Scientist: The target is a DUF1990 domain-containing protein from Corynebacterium: MKTSPLSYPESLHGTSEDLLIGNAKASKGWQITDRKLVLGYGEECFQNAVQQLFSWEAHQHAGITVTESDSIVELKFWSIRSYCRVLKSHQGSRRAILIYGTLEKHVERGEEAFEITMADNDQVTAHIVAFSKPAKWWAKLANPVVRLVQLRITDKYLEGLKP

The starting binder is an antibody Fv: VH: QVQLVQSGAEVKKPGASVKVSCKAFGYTFTGPMIHWVRQAPGQGLEWVGWINGYSGKTNYAQKFQGRVTMTRDTSISTAYMELSRLRSDDTAVYYCAREDPKTIPLPIWGQGTMVTVSS VL: DIQMTQSPSSVSASVGDRVTIACRASESIYKSLNWYQQRPGKAPQLLIYAASTLHSGVPSRFSGSGSGTDFTLTINSLQPEDFATYYCQQSNMIRYTFGGGTKLEIK

The two are predicted to dock like this:
């Protein structure tokens, strides 16, 4: 599993960060999630959000159980398990970013980026961008429902980063 | 001006512990991460870990898990690295370094602390 | 952890030469690659961050390039003070790693 390839094209690896910062457009045929939330102001707000993200408490808030081993994470939502590789994990004083991509086919394949920034005026913002595509034939048929769940989960991540 | 000043050289026997200090000047200590990097004589740089000055949270290189403990005292702007169960191959210069919060490299380094482990 | 491989391990060159040092990551680190110079008996000094951005005060004869897994440091018109050891370092992951170093010696 540690050496398994990501389940989406190599040309797209790490490109969720480019979408975050506005340097790229979404690839044709991929679903894009892009959500922002102002969390508050100041150092305490920023450090709390970073702690909630990197301890996986924001995921827990969204109903996702995380089991981590090295750079591989298992994300469990109800009975659905997804295995991902952490592509980027950085914590700075005014910016933190976490990116992971799917390793094996599951309900969806793709990449998700989480960014927490504290601007010069100390405003703290969470920004979540993901690109995804249904991986299984039945997920293609149920895609409208799966999509609604994805977007709800993303909103829950943002709620979990709030103080 | 921003600088990091480390404690003096140490000579230890195998099995002992060493605690190196790193005092920060010229900036708000609690913001940036402090990293620890070592260099055995004639060898390359080896990352040991970091400590968050605000939260005290740490992350260690896998090689040092269970032997290294990093702490800080925010009241005196000082970070510490303690390495236990010393072996002769722990002989090295130990550096502390501060990250750049926005661009992430390590632009500010302490002068280094030589730790010698000999029987 | 991400392994960083530098090549060559040493290089001999003359003042005025152009030297290129390579660094390869075991997996993509995008542009999160930094370069350091270390003179004997001194702490390392930052040269380049984000693969290609010169740190404040670094002479323009230094340049960096690359992204993904393959990176290079280039020194144009070597000066006597450039004879030192050079390290690459990835900051893409929470656990930083350094390359093995490249010692640049006078021919």
């Amino acid at each position: 599993m540690k050496t398994s390839p990501l389940s989406y094209p190599e040309s797209l690896h790490g490109t969720s960060e480019d979408l975050l910062i506005g340097n790229a457009k979404a690839s044709k045929g991929w679903q894009i999630t892009d959500r922002k939330l102002v969390l508050g102001y100041g150092e305490e707000c920023f450090q709390n959000a970073v702690q909630q993200l990197f301890s996986w408490e924001a995921h827990q808030h969204a109903g996702i159980t995380v089991t981590e081993s090295d750079s591989i994470v298992e994300l469990k939502f109800w009975s659905i398990r997804s295995y991902c590789r952490v592509l980027k994990s950085h914590q700075g004083s005014r910016r933190a970013i976490l990116i992971y991509g799917t390793l094996e086919k599951h309900v969806e394949r793709g990449e998700e980026a989480f960014e927490i920034t504290m601007a010069d005026n100390d405003q703290v913002t969470a920004h979540i961008v993901a690109f995804s595509k249904p991986a299984k034939w039945w997920a293609k048929l149920a895609n409208p429902v799966v999509r609604l769940v994805q977007l709800r989960i993303t909103d829950k991540y943002l709620e979990g980063l709030k103080p | 001006q921003v600088q990091l000043v480390q404690s003096g050289a140490e000579v230890k026997k195998p099995g002992a512990s060493v605690k190196v200090s790193c005092k920060a000047f010229g900036y708000t200590f609690t913001g940036p991460m402090i990293h620890w990097v070592r260099q055995a004589p004639g060898q390359g740089l080896e990352w040991v870990g970091w400590i968050n000055g605000y939260s005290g949270k740490t992350n260690y290189a896998q090689k040092f898990q269970g032997r290294v403990t990093m702490t800080r005292d925010t009241s005196i702007s000082t970070a510490y690295m303690e390495l236990s169960r010393l072996r002769s191959d722990d002989t090295a210069v130990y550096y502390c370094a501060r990250e750049d919060p926005k661009t992430i490299p390590l632009p500010i380094w302490g002068q280094g602390t030589m730790v010698t482990v000999s029987s | 952890d991400i392994q960083m491989t530098q090549s060559p391990s040493s290089v001999s060159a003359s003042v005025g030469d152009r030297v290129t040092i390579a660094c390869r990551a075991s997996e993509s680190i995008y542009k999160s690659l930094n370069w350091y110079q270390q003179r004997p008996g001194k702490a390392p000094q930052l040269l380049i961050y984000a693969a290609s951005t010169l740190h404040s005060g670094v002479p323009s004869r230094f340049s960096g390039s690359g992204s993904g897994t393959d990176f290079t440091l280039t020194i144009n018109s070597l000066q006597p003070e450039d004879f030192a050891t050079y390290y690459c370092q990835q900051s893409n992951m929470i656990r930083y790693t350094f390359g093995g170093g490249t010692k640049l010696e006078i021919k």

Where do they meet?

Colleague: Mainly along target residues V86 to S93, a strand running into a loop. The light chain pairs with the strand, while the heavy chain meets the loop and a helix bearing E43 and Q47. All structures and outcomes here are computed predictions, not measurements. H: and L: mark the binder's heavy and light chains, each numbered sequentially; unprefixed residues are the target's.

Scientist: Is the first trial, L:N92Y, bad news for binding?

Colleague: Yes, predicted binding is far worse. In CDR-L3, L:N92 hydrogen-bonds to the L87 backbone, rests against K88 and pairs backbones with S89. Tyrosine probably cannot fit that niche, though the variant has no reliable placement to inspect.

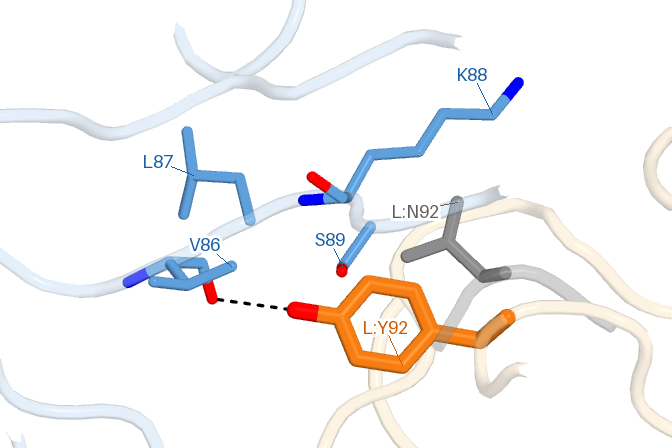
L:N92Y beside V86 to S89, with the old side chain gray, the new orange and target residues blue. Each close-up shows one of several predicted models, with close polar atoms joined by dashes; some don't hold up in repeat predictions, and the text doesn't count them.

Scientist: Do H:P32Q, L:S28V and L:M93W together improve affinity?

Colleague: No, predicted affinity drops. L:M93 lies across V86, L87 and K88, whereas H:P32 only grazes S93 and L:S28 grazes L87. Tryptophan may crowd the strand, but the complex is uncertain and no change is isolated.

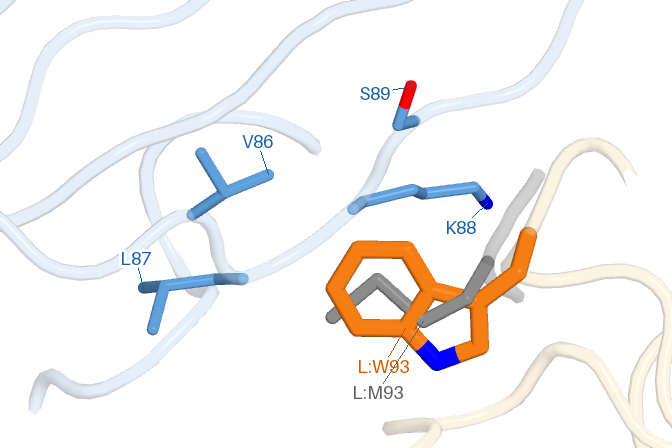
L:M93W beside V86, L87, K88 and S89.

Scientist: Would you keep or drop H:E99D with L:I94T?

Colleague: Keep it; predicted binding improves, making this the current lead. In CDR-H3, the shorter aspartate retains a hydrogen bond to S93 and adds one to its backbone. Threonine preserves the backbone pairing with S89 and bonds to that backbone through its hydroxyl too. L:Y96 also gains a bond to H90. Either change could be responsible.

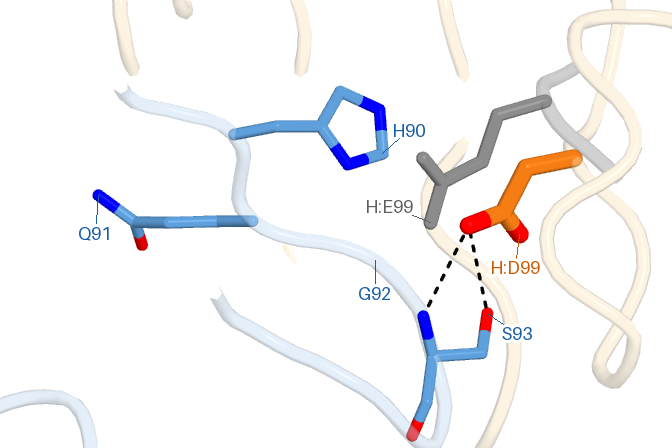
H:E99D beside H90, Q91, G92 and S93.

Scientist: Is H:D99N with L:N92E harmful or helpful?

Colleague: Very harmful, by prediction, with no dependable binding geometry. Both original side chains bond to target backbone, at S93 and L87 respectively. Removing one's charge or lengthening and charging the other could spoil those bonds.

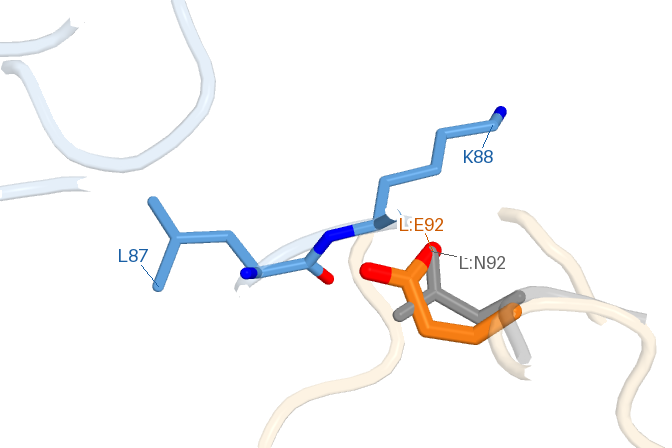
L:N92E, overlaid on the earlier design's pose, beside L87 and K88.

Scientist: Does the H:Y54N, L:S28M, L:T94G variant bind more poorly than the current lead?

Colleague: Yes, far more poorly in the prediction, and its placement is unclear. Asparagine may forfeit the ring packing of H:Y54 against E43, E44 and Q47, while glycine may loosen the pairing with S89. L:S28 has no stable contact to lose.

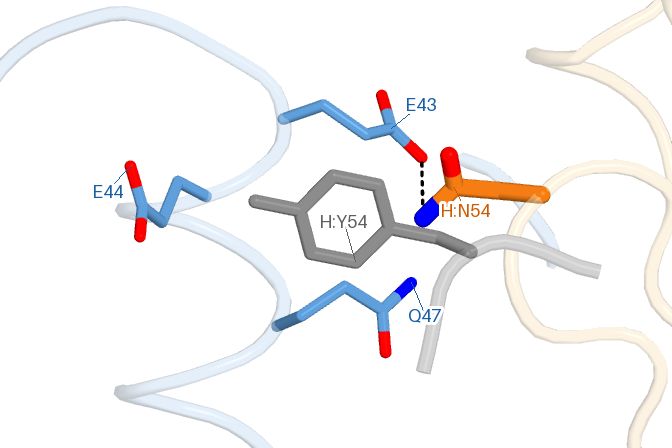
H:Y54N beside E43, E44 and Q47.

Scientist: Does binding survive H:K57T intact?

Colleague: Yes, predicted binding is about the same. The CDR-H2 lysine hydrogen-bonds to Q51 and threonine makes no lasting contact, so that bond seems dispensable. The current lead keeps lysine.

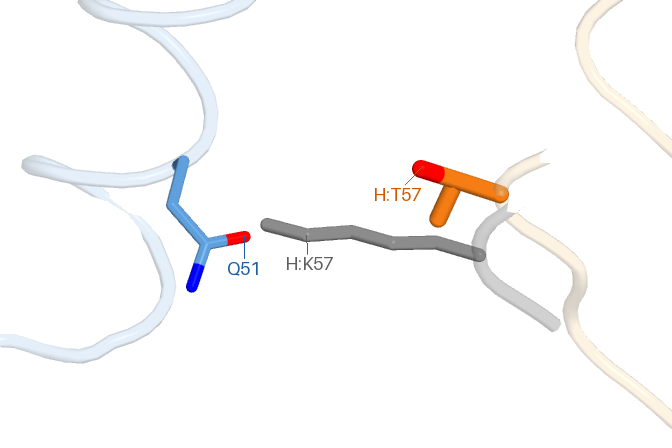
H:K57T beside Q51.

Scientist: Is H:P32Y bad news?

Colleague: No, it's good news for predicted binding and joins the current lead. Like proline, tyrosine only brushes S93. However, neighbouring H:M33 gains a backbone hydrogen bond to S93 while leaving Q91. Replacing proline may let CDR-H1 settle better against the target loop.

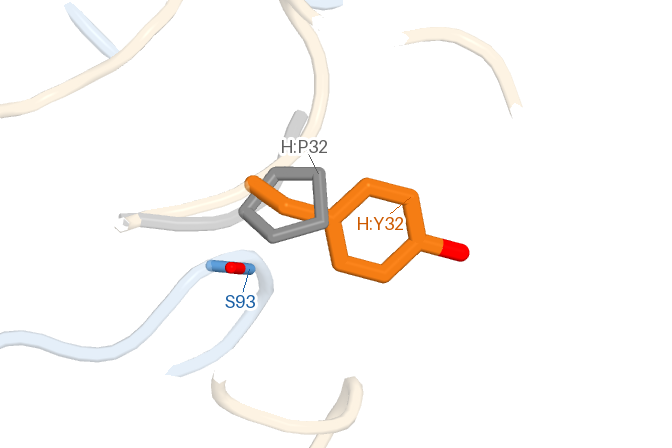
H:P32Y beside S93.

Scientist: Does L:S32H improve affinity?

Colleague: No, computed affinity drops. This CDR-L1 histidine keeps serine's hydrogen bond to K88 and adds packing there, and H:M33 regains Q91. Those contacts don't explain the decline.

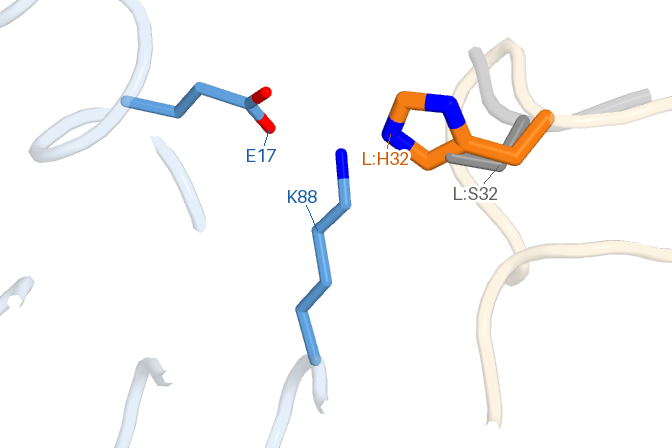
L:S32H beside E17 and K88.

Scientist: Would you keep a variant with H:I34T, L:N92L and L:M93R?

Colleague: Drop it; predicted binding suffers greatly, and no trustworthy arrangement emerges. Leucine cannot make asparagine's side-chain bond to L87, and arginine brings positive charge near K88. H:I34 has no steady contact, though it could matter indirectly.

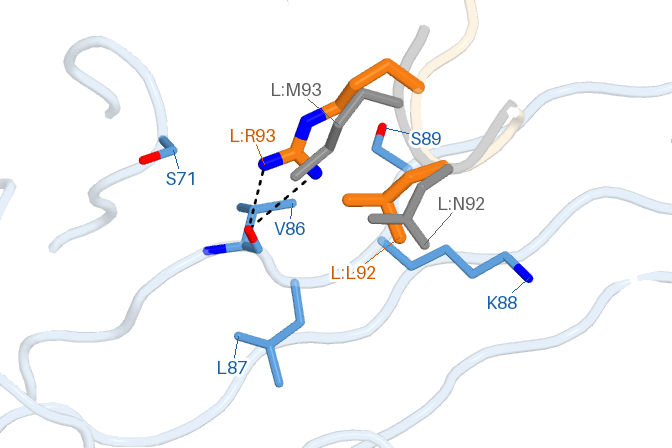
L:N92L and L:M93R beside S71 and V86 to S89.

Scientist: Is L:Y30W harmful or helpful?

Colleague: Neither; it is predicted to be roughly neutral, so the current lead stands. Both rings cover H13, G14 and L87 from CDR-L1. Tryptophan adds a hydrogen bond to the H13 backbone without evident benefit.

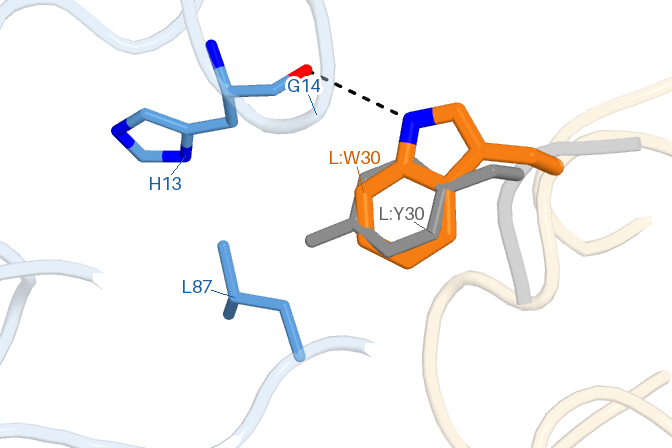
L:Y30W beside H13, G14 and L87.

Scientist: Is binding poorer with H:W50H, H:Y54H and L:N92D?

Colleague: Yes, predicted binding is far poorer. The smaller rings cover less: H:H50 scarcely reaches Q91, and H:H54 keeps E43 but loses E44 and Q47. Aspartate, lacking asparagine's amide donor, loses the L87 backbone bond. Hydrogen bonds to S93 and Q47 disappear elsewhere too, so the blame may be shared.

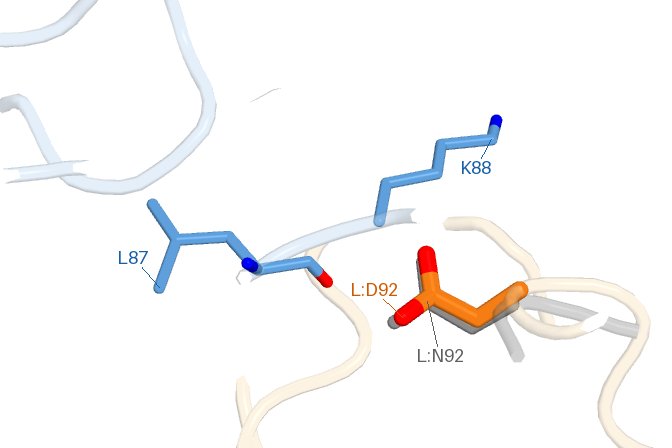
L:N92D beside L87 and K88.

Scientist: Does binding survive L:M93R with L:T94Q intact?

Colleague: No, it is predicted to weaken. Arginine touches V86 and bonds to its backbone, but gives up methionine's packing on L87 and K88. Glutamine keeps the S89 pairing and adds contact with Q91. The lost packing may outweigh those additions.

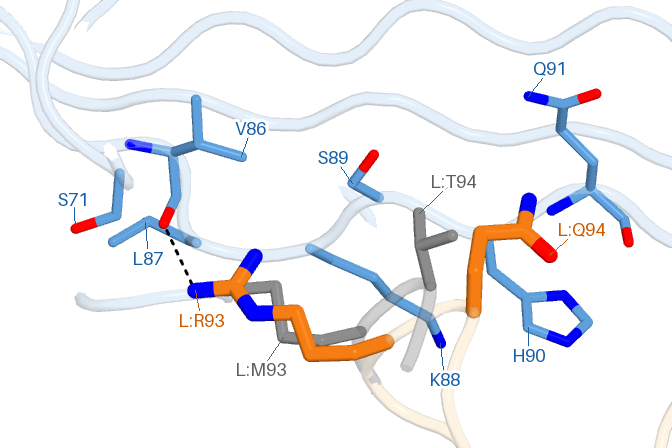
L:M93R and L:T94Q beside S71 and V86 to Q91.

Scientist: Is H:M33N bad news?

Colleague: Neither good nor bad, as predicted, and methionine stays. Asparagine keeps the backbone bond to S93 and shifts its packing from G92 to S93. Elsewhere, new hydrogen bonds to Q91 may offset lost contacts with Q47 and V86.

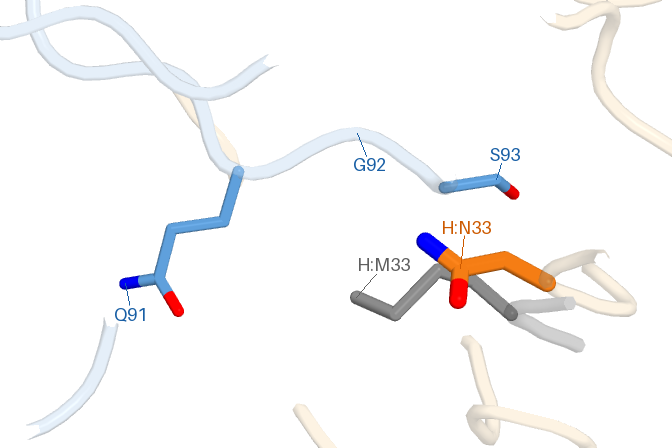
H:M33N beside Q91, G92 and S93.

Scientist: Does H:D99M improve affinity?

Colleague: No, modelled affinity drops. Methionine leans on H90 and G92 but sacrifices aspartate's hydrogen bonds to S93, suggesting that this spot prefers a polar partner.

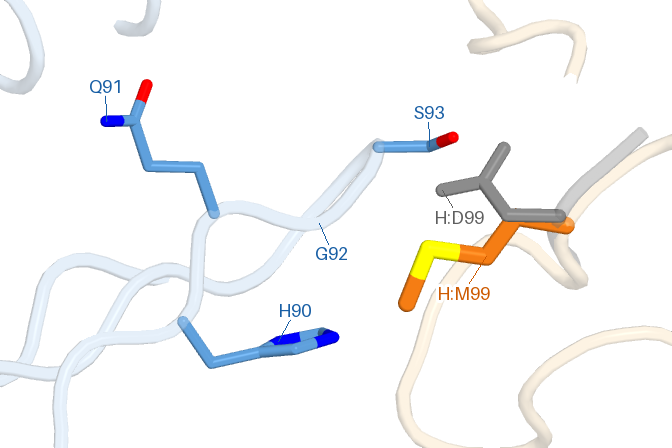
H:D99M beside H90, Q91, G92 and S93.

Scientist: Would you keep or drop L:Y30F?

Colleague: Keep it; predicted binding improves, and it enters the current lead. Phenylalanine covers H13, G14 and L87 just as tyrosine does, so the contacts offer no explanation. Perhaps the hydroxyl is costly to bury.

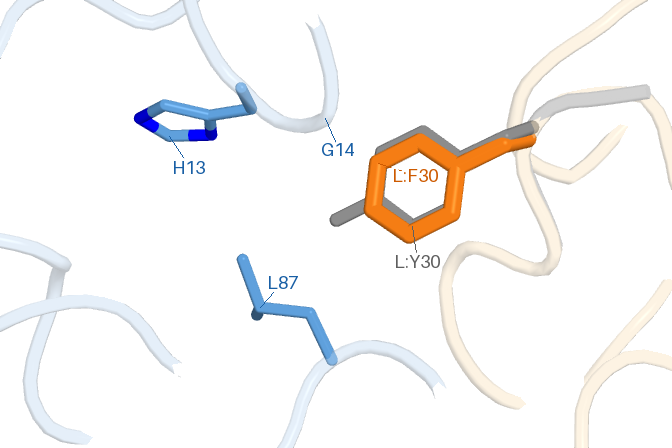
L:Y30F beside H13, G14 and L87.

Scientist: Are H:D99E, H:K102Y and H:I104F together harmful or helpful?

Colleague: Helpful, by prediction, and all are carried forward. The aromatics replace CDR-H3 residues that lack steady contacts. H:Y102 lies against R94 and hydrogen-bonds to it, to the M118 backbone and, through its own backbone, to R95. H:F104 covers H90, G92 and R95. Glutamate trades the S93 bonds for one to H90, and H:P101 gains backbone pairing with R94 and R95. This broader grip plausibly outweighs losses elsewhere, including H:W50 on Q91, but no single change can take the credit.

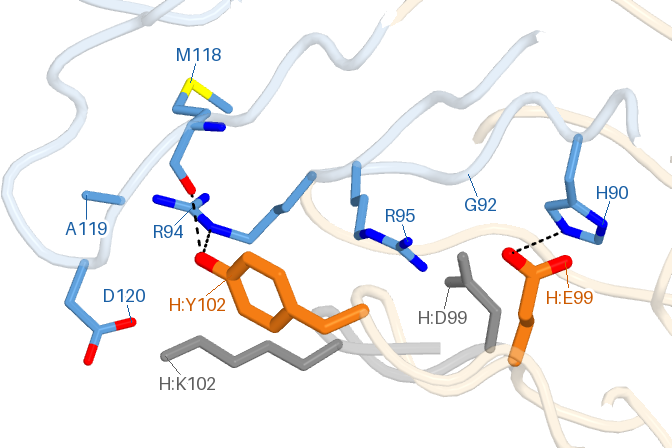
H:K102Y and H:D99E beside H90, G92, R94, R95 and M118 to D120.

Scientist: Does the H:P101F, L:M93Q, L:T94S variant bind more poorly than the current lead?

Colleague: Yes, predicted binding is much weaker. Phenylalanine still touches R94 but loses proline's backbone pairing, and H:Y102 loses its bond to R94. Glutamine merely skims S89 and H90, where methionine packs against V86, K88 and S89. Serine preserves threonine's bonds, making the other changes likelier causes.

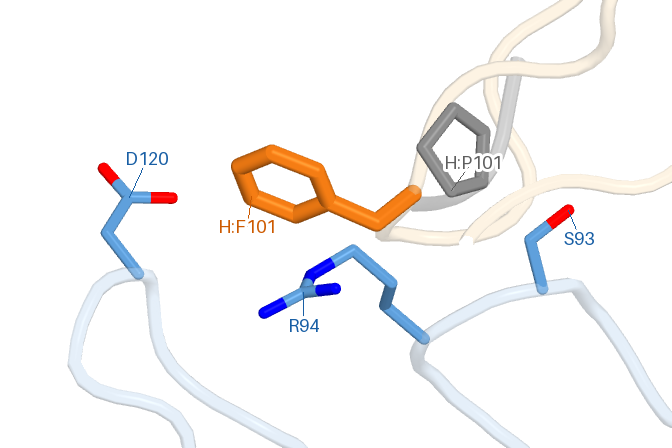
H:P101F beside S93, R94 and D120.

Scientist: Which design is best overall?

Colleague: The one carrying H:P32Y, H:K102Y, H:I104F, L:Y30F and L:I94T, with H:E99 as at the start. It is predicted to bind far better than the starting design, with a confidently modelled interface: VH: QVQLVQSGAEVKKPGASVKVSCKAFGYTFTGYMIHWVRQAPGQGLEWVGWINGYSGKTNYAQKFQGRVTMTRDTSISTAYMELSRLRSDDTAVYYCAREDPYTFPLPIWGQGTMVTVSS VL: DIQMTQSPSSVSASVGDRVTIACRASESIFKSLNWYQQRPGKAPQLLIYAASTLHSGVPSRFSGSGSGTDFTLTINSLQPEDFATYYCQQSNMTRYTFGGGTKLEIK

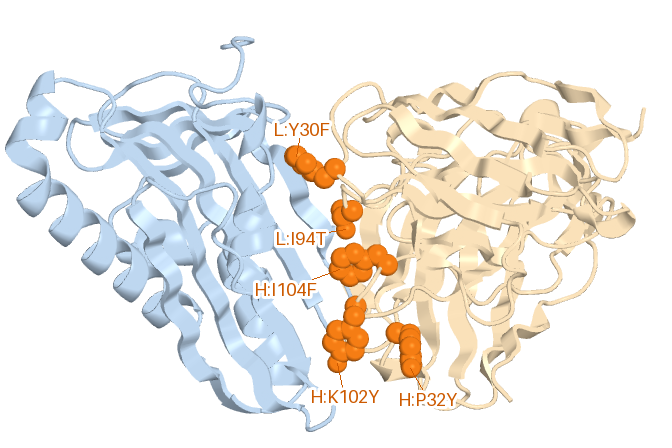
The final complex, target pale blue and binder pale orange, with side chains differing from the start as orange spheres.

Scientist: What does this target want from a binder?

Colleague: The predictions favor backbone pairing at S89, R94 and R95, supported by close packing. Along the strand, they favor the amide of L:N92, flexible, hydrophobic L:M93 and the small hydroxyl-bearing L:T94. Nearby, the plain ring of L:F30 suits H13, G14 and L87, and L:S32 does better than histidine beside K88.

In the heavy chain, they favor an acidic hydrogen-bonding residue such as H:E99, then H:P101 followed by aromatic H:Y102 and H:F104 around the target loop. H:Y32 beats proline, and H:Y54 covers the helix, while H:K57 and H:M33 each tolerate the alternative tried.

They argue against replacing L:N92 or L:M93, shrinking H:Y54, or trading the hydrogen bonds of CDR-H3 for hydrophobic bulk. Several of these preferences rest on combined changes, so they are less certain than those tested alone.